The target is a ribonuclease inhibitor-like protein from Batoidea, or possibly one domain of it.

Target sequence: MNPECKIQKLWLDYVGLTDSGAKDLASALSTNPSLAELNLNGNELGDSGVKLVSAALRNPECEMQELCLNSVGLTDFGTEDLASELSTNPSLTVLSLASNSLTDRSIPALRCLILTLSCLEWIRLAGNQFSETGKKELRSLKEPIPGLKVDL

Starting binder sequence: MSKRRVLILYPTRDEDGDEVLRAMLVETDAPEEDLERIAAARGAEFAVFPDDDLSSFFPPLVAKLSN

A model of the two together, with the target as the first chain:
């Protein structure tokens, strides 16, 4: 590998990463804001691990475009912290939160997140546990935000 | 022969042809010298983890991201 190569996409899916490893990863992300894509799918990060990664993306110079957090053990409780930590992120266009344990209790936090992420174009929420009423509520966010995709 | 967990960090490409650095977790009883040879042939690096502790992986990763 040429050491002068600048890596912009990092896939750490299904590697057994937990919240303790997320702490070290968050430190790396905080000092390397040029990373454009991070795939963390299938790691048991839990709410605390997701919070750590989300906090690292508060850097105003963050260039992250896509963050994949499918099947990471995120719950309704952790979604509040995720929304709060990402609220100032300047760059994310795609956020994937599929196959977590999210219910209608997450919707207020998700609404806040979707309305505050200025560049967001696609949020993936399939494979969670929203009710039909909850899904209709989330889809209605497309009306004030033309071009937003919401996968359910 | 006891199996151990090895994390292999290797370059690849996504479907748009963009360069991606990907990690893969492998359980293997292959000798370390075989893993080193295979990794070198693919421009890959690897780390052997004695248990579930992946924290030793991130200093090499940070070095690659900083370049």
């Amino acid at each position: 590998m040429n050491p002068e190569c600048k890596i912009q996409k990092l896939w750490l899916d299904y590697v057994g990463l937990t919240d303790s490893g997320a702490k070290d990863l968050a430190s790396a992300l905080s000092t390397n804001p040029s990373l454009a894509e991070l795939n963390l799918n299938g790691n048991e990060l839990g709410d605390s691990g997701v919070k750590l990664v989300s906090a690292a993306l508060r850097n105003p110079e963050c260039e992250m475009q896509e963050l994949c957090l499918n099947s990471v053990g995120l719950t309704d409780f952790g979604t509040e912290d995720l929304a709060s930590e990402l609220s100032t992120n300047p760059s994310l266009t795609v956020l994937s939160l599929a196959s977590n344990s999210l219910t209608d209790r997450s919707i207020p936090a998700l609404r806040c997140l979707i309305l505050t992420l200025s560049c967001l174009e696609w949020i993936r929420l399939a494979g969670n546990q929203f009710s039909e009423t909850g899904k209709k509520e989330l889809r209605s966010l497309k009306e004030p935000i033309p071009g937003l995709k919401v996968d359910l | 022969m006891s199996k151990r967990r090895v994390l292999i960090l290797y370059p690849t490409r996504d479907e748009d042809g963009d360069e991606v650095l990907r990690a893969m977790l492998v359980e293997t009883d292959a000798p370390e010298e075989d893993l080193e040879r295979i990794a070198a042939a693919r421009g890959a690096e690897f780390a052997v983890f004695p248990d579930d502790d992946l924290s030793s992986f991130f200093p090499p990763l940070v070095a690659k991201l900083s370049n």

All structures and binding outcomes here are computer predictions, not measurements.

Variant 1. What does F58M do to the starting binder, our first reference? F58, in the binder's second helix, packs against target L17, G21, D24 and L25.

Result: Predicted binding is about the same, so the reference stays. Methionine keeps only the D24 and L25 contacts, suggesting that a flexible hydrophobic chain can stand in for the ring.

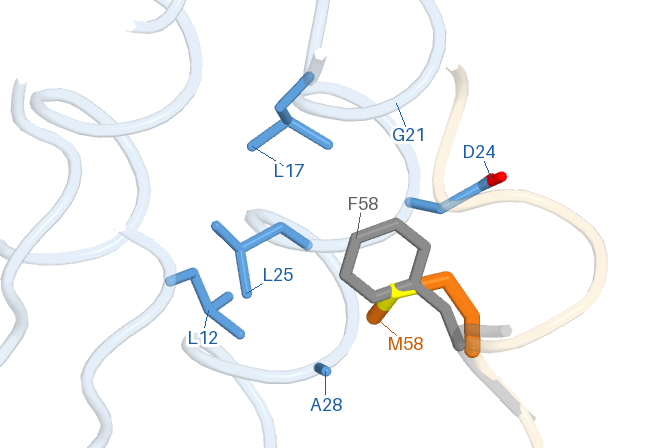
F58M beside target L17, G21, D24 and L25, with the old side chain gray, the new one orange and target residues blue. Throughout, dashed lines are the polar contacts of just the one model drawn; the text counts only contacts that most of the models share.

Variant 2. What follows from A23S? A23, in the binder's second strand, forms a backbone hydrogen bond with target W11.

Result: Predicted binding is weaker, and the binder has no reliable placement. Serine could make the same backbone bond, so its polar hydroxyl may be the difficulty.

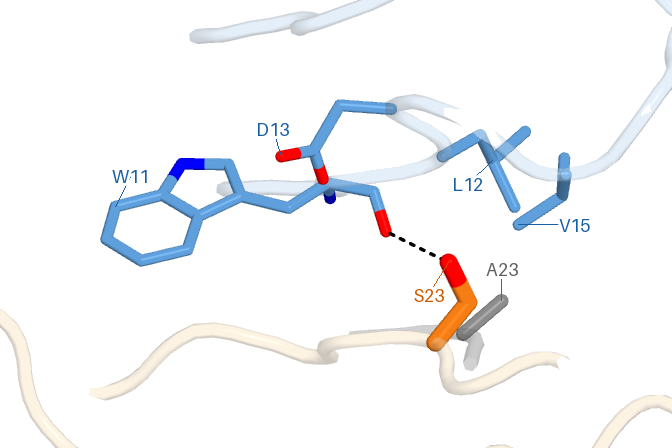
A23S near target W11, L12 and D13.

Variant 3. How do D14S and F58S fare together? Binder D14, in the first strand, forms a salt bridge with target K9, touches W11 and lies near the like-charged E37. F58 covers the target patch around L25.

Result: The pair is predicted to be harmful, and the binding geometry becomes uncertain. Losing the charge, the hydrophobic bulk or both could be responsible.

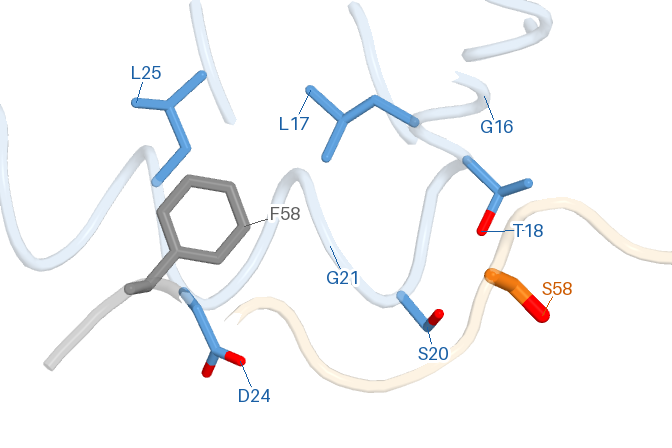
F58S near target L17, G21, D24 and L25, with the variant overlaid on the earlier design's pose.

Variant 4. What is the effect of L25M? The binder's own L25, in its second strand, rests against target V15.

Result: The mutation is predicted to be harmless but is not kept. Methionine also reaches V15, apparently serving as well as leucine. Elsewhere, binder P11 leaves target M1, and binder D53 approaches the like-charged target D24.

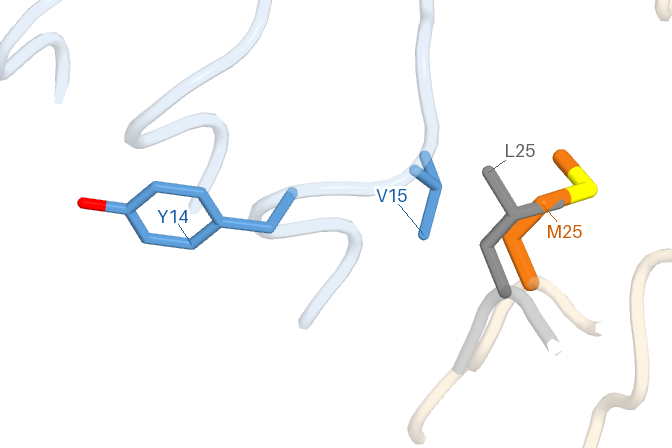
L25M beside target Y14 and V15.

Variant 5. What happens with R5N and V20M? Binder R5 has no consistent target contact, while V20, in the second strand, lies against target K9 and W11.

Result: This is a predicted loss. N5 makes no steady contact and M20 keeps both partners, but binder D14 loses target W11, F58 loses target L17 and G21, and D53 nears target D24. Similar shifts were tolerated in variants 1 and 4, so the contacts offer no clear explanation.

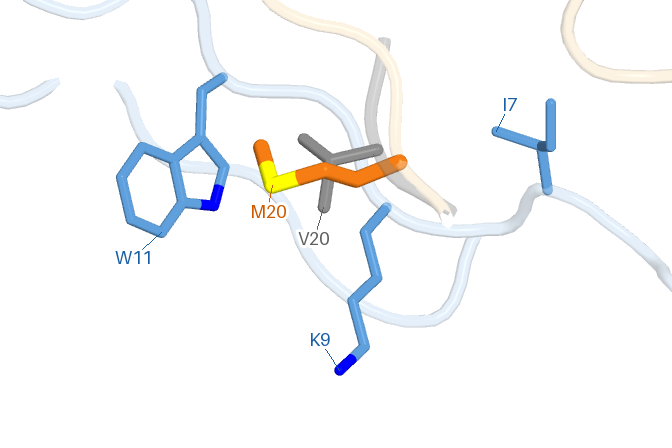
V20M beside target I7, K9 and W11.

Variant 6. How does the binder respond to E19I and R22Y? In its second strand, E19 only grazes target C5 and K9, while R22 packs against target W11 and forms a salt bridge with D13.

Result: Predicted binding is much weaker, with no dependable pose. A rigid ring may be a poor substitute for arginine, though the two mutations are not separated.

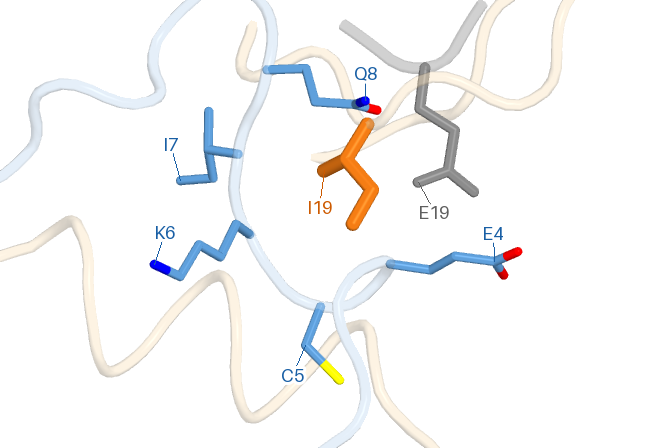
E19I near target C5, K6, I7 and Q8.

Variant 7. What comes of D14E with L65A? Binder D14 pairs with target K9, and L65, in the second helix, touches target N32.

Result: The pair is predicted to be very harmful, leaving the binder's position unsettled. Glutamate keeps the charge but lengthens the side chain, while alanine removes packing surface. Either could matter.

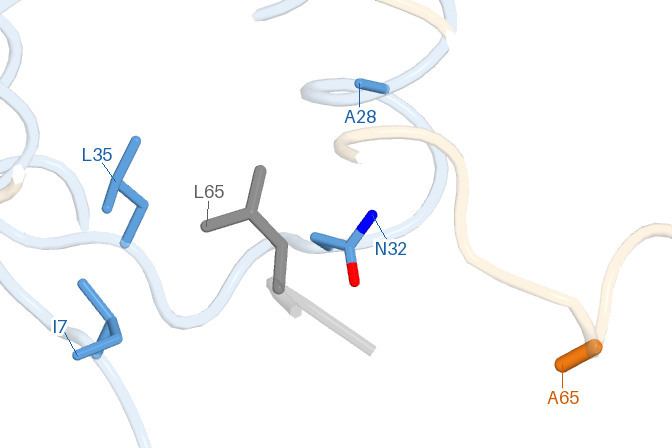
L65A near target I7, A28 and N32, with the variant overlaid on the earlier design's pose.

Variant 8. What do A23W and F58Y do? Binder A23 bonds to the backbone of target W11, and F58 lies across target L17 and L25.

Result: The predicted loss is large, and no trustworthy complex emerges. Tryptophan may crowd the paired strands, or tyrosine's hydroxyl may suit the greasy patch poorly.

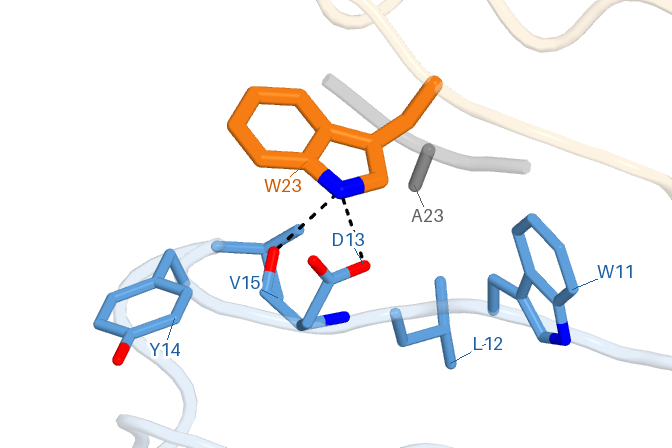
A23W near target W11, L12, D13 and V15.

Variant 9. Where do L7Q and L65D lead? Binder L7, in the first strand, touches target V15, and L65 touches target N32.

Result: Predicted binding is weaker, and the binder shifts. Q7 still meets V15, but D65 has no steady partner. Binder F58 trades target L17 and G21 for A28, and P11 leaves target M1. Replacing two leucines with polar residues plausibly loosens the packing.

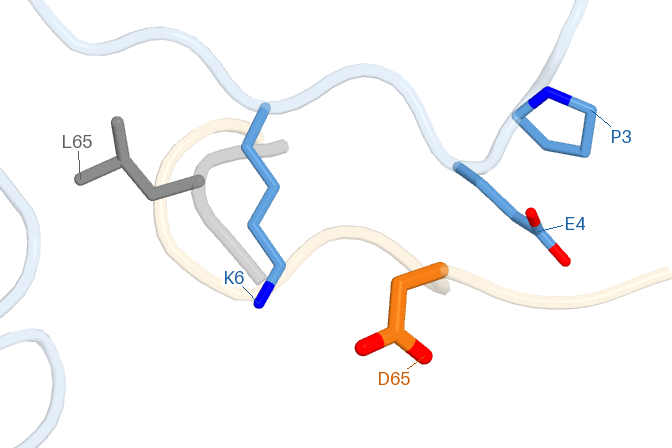
L65D with target P3, E4 and K6, with the old binder overlaid on the new pose.

Variant 10. What does R22W do alone? Binder R22 lies along target W11 and pairs with D13.

Result: Predicted binding is far weaker, without a reliable pose. Tryptophan brings a broad, rigid, uncharged ring, which probably cannot settle where the slender arginine did. This also makes R22Y a suspect in variant 6.

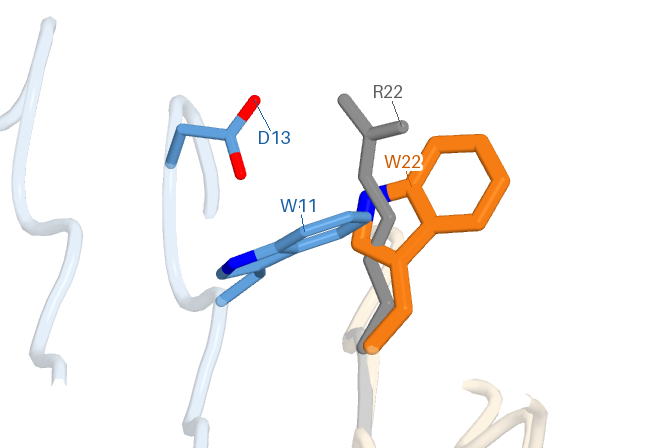
R22W near target W11 and D13.

Variant 11. What about G43A? G43, in a binder loop, only brushes target M1.

Result: Predicted binding is essentially unchanged, and the starting binder remains the reference. Alanine makes no steady contact, so this position seems peripheral.

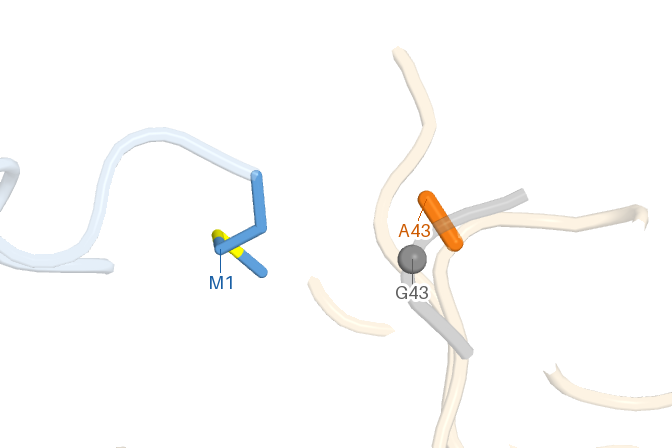
G43A near target M1.

Variant 12. How do L25R and L54M fare? Binder L25 touches target V15, and L54, in a loop, packs against target G16 and L17.

Result: This is a predicted gain, and the variant becomes the reference. R25 still packs against V15, presumably through its hydrocarbon stem, while M54 meets V15 and L17. Binder P11 loses target M1. Methionine may fit this surface better, but neither mutation is tested alone.

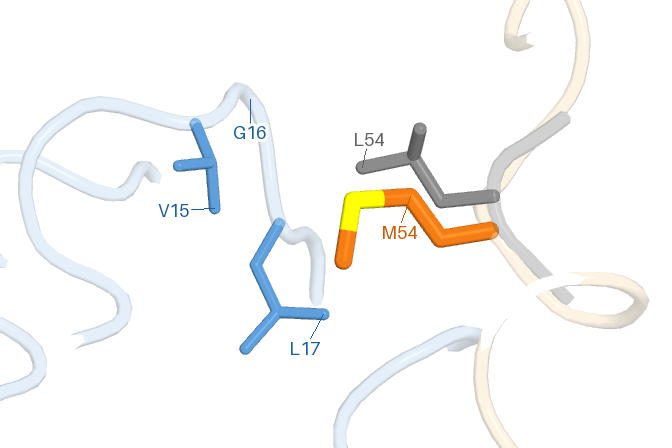
L54M beside target V15, G16 and L17.

Variant 13. What happens on adding P11L and E19V? In the reference, P11 in the first strand has no steady target contact, and E19 barely reaches target K9.

Result: Predicted binding is stronger, and both mutations join the reference. L11 and V19 each pack against target I7, and V19 makes backbone hydrogen bonds with target Q8 and K9. Binder D14 no longer sits near target E37. Valine favors strands and proline disrupts them, so together the mutations may extend the strand pairing while covering I7.

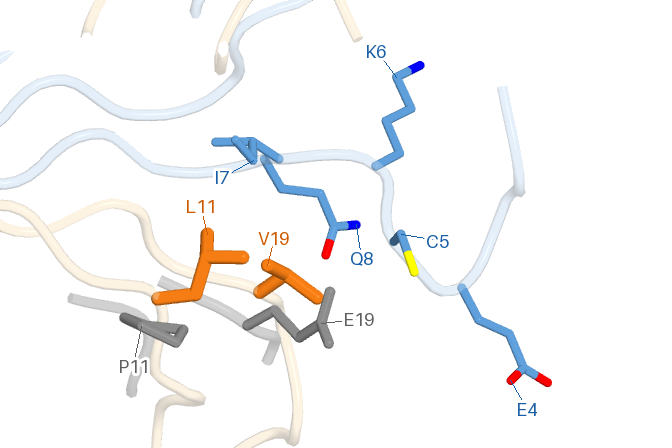
E19V and P11L near target C5, K6, I7 and Q8.

Variant 14. What is the effect of T12F? T12, in the binder's first strand, has no consistent target partner.

Result: The mutation is predicted to be helpful and is carried into the reference. F12 packs against target W11, which binder D14 stops touching. Binder D16 gains a salt bridge with target K9, and V19 adds contacts with target C5 and K6. Packing between the two aromatic side chains probably contributes.

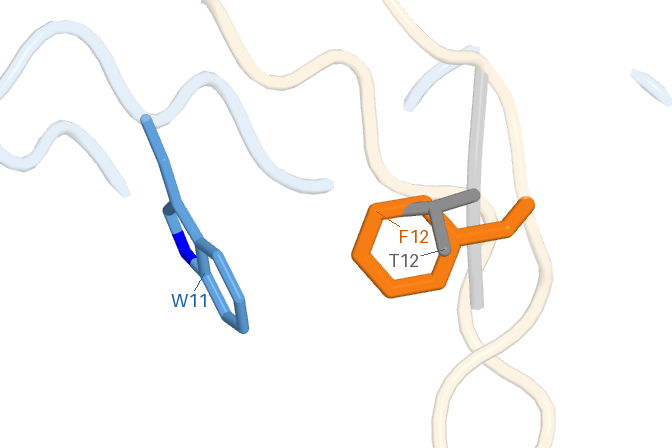
T12F beside target W11.

Variant 15. What follows from D52E and L65F? Binder D52, in a loop, grazes target S20, and L65 now packs against target I7 and N32.

Result: Predicted binding is much weaker, so neither is kept. E52 has no steady contact, while F65 keeps both partners and adds target L35. The contacts do not explain the loss, and a larger contact patch is evidently no guarantee of a gain.

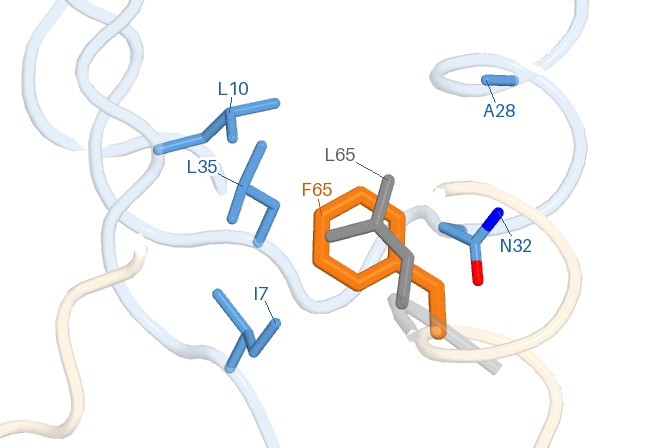
L65F beside target I7, N32 and L35.

Variant 16. What does R22K do? Binder R22 still packs against target W11 and forms its salt bridge with D13.

Result: The mutation is predicted to be neutral, and the reference stays. Lysine keeps the W11 contact without the salt bridge, and binder N67 picks up target M1. Set beside R22W, this suggests that a slender, flexible, positive side chain matters more than that particular bridge.

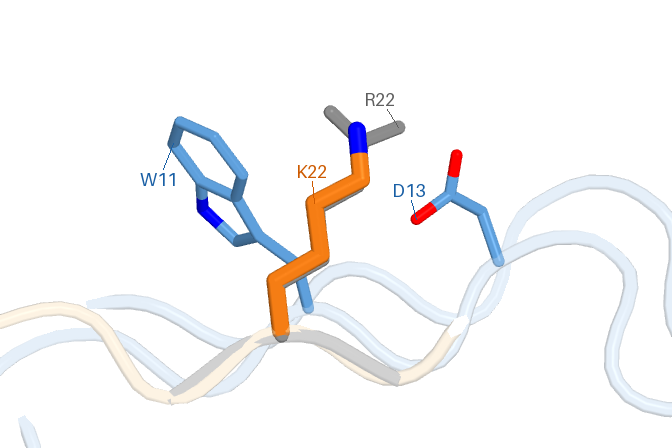
R22K beside target W11 and D13.

The best design overall is variant 14, carrying P11L, T12F, E19V, L25R and L54M. Its predicted binding is far stronger than the starting binder's, with a confidently modelled interface.

Final binder sequence: MSKRRVLILYLFRDEDGDVVLRAMRVETDAPEEDLERIAAARGAEFAVFPDDDMSSFFPPLVAKLSN

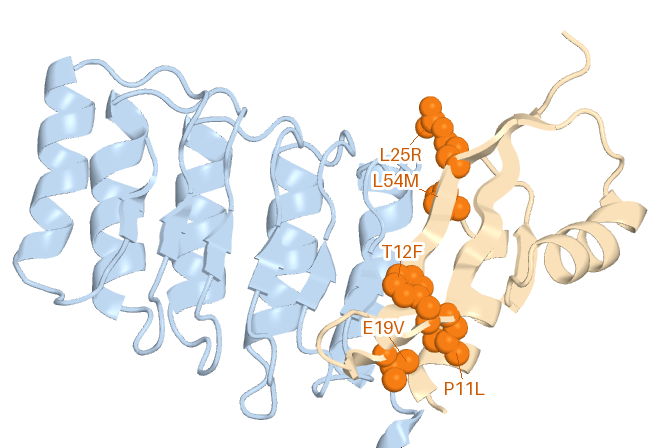
The whole final complex, with the target pale blue, the binder pale orange and side chains that differ from the start as orange spheres.

The predictions favor a binder strand that pairs with the target backbone from Q8 to W11, through binder V19, L21 and A23. Around it, they favor hydrophobic side chains at binder 11 and 19 against target I7, an aromatic at 12 against target W11, and a long, positive side chain at 22. Binder aspartates 14, 16 and 18 complement target K9.

Beside the strand, the favored design lays binder L7 and R25 against target V15, and M54 against target L17. Its second helix supplies F57, F58, L61 and L65 to cover target L12, L25, L10 and I7, respectively. Position 58 accepts phenylalanine or methionine.

The clearest mutations to avoid are tryptophan at binder 22 and serine at 23. The predictions also argue for keeping leucine at 65 and avoiding serine or tyrosine at 58, though those replacements only appear alongside other mutations.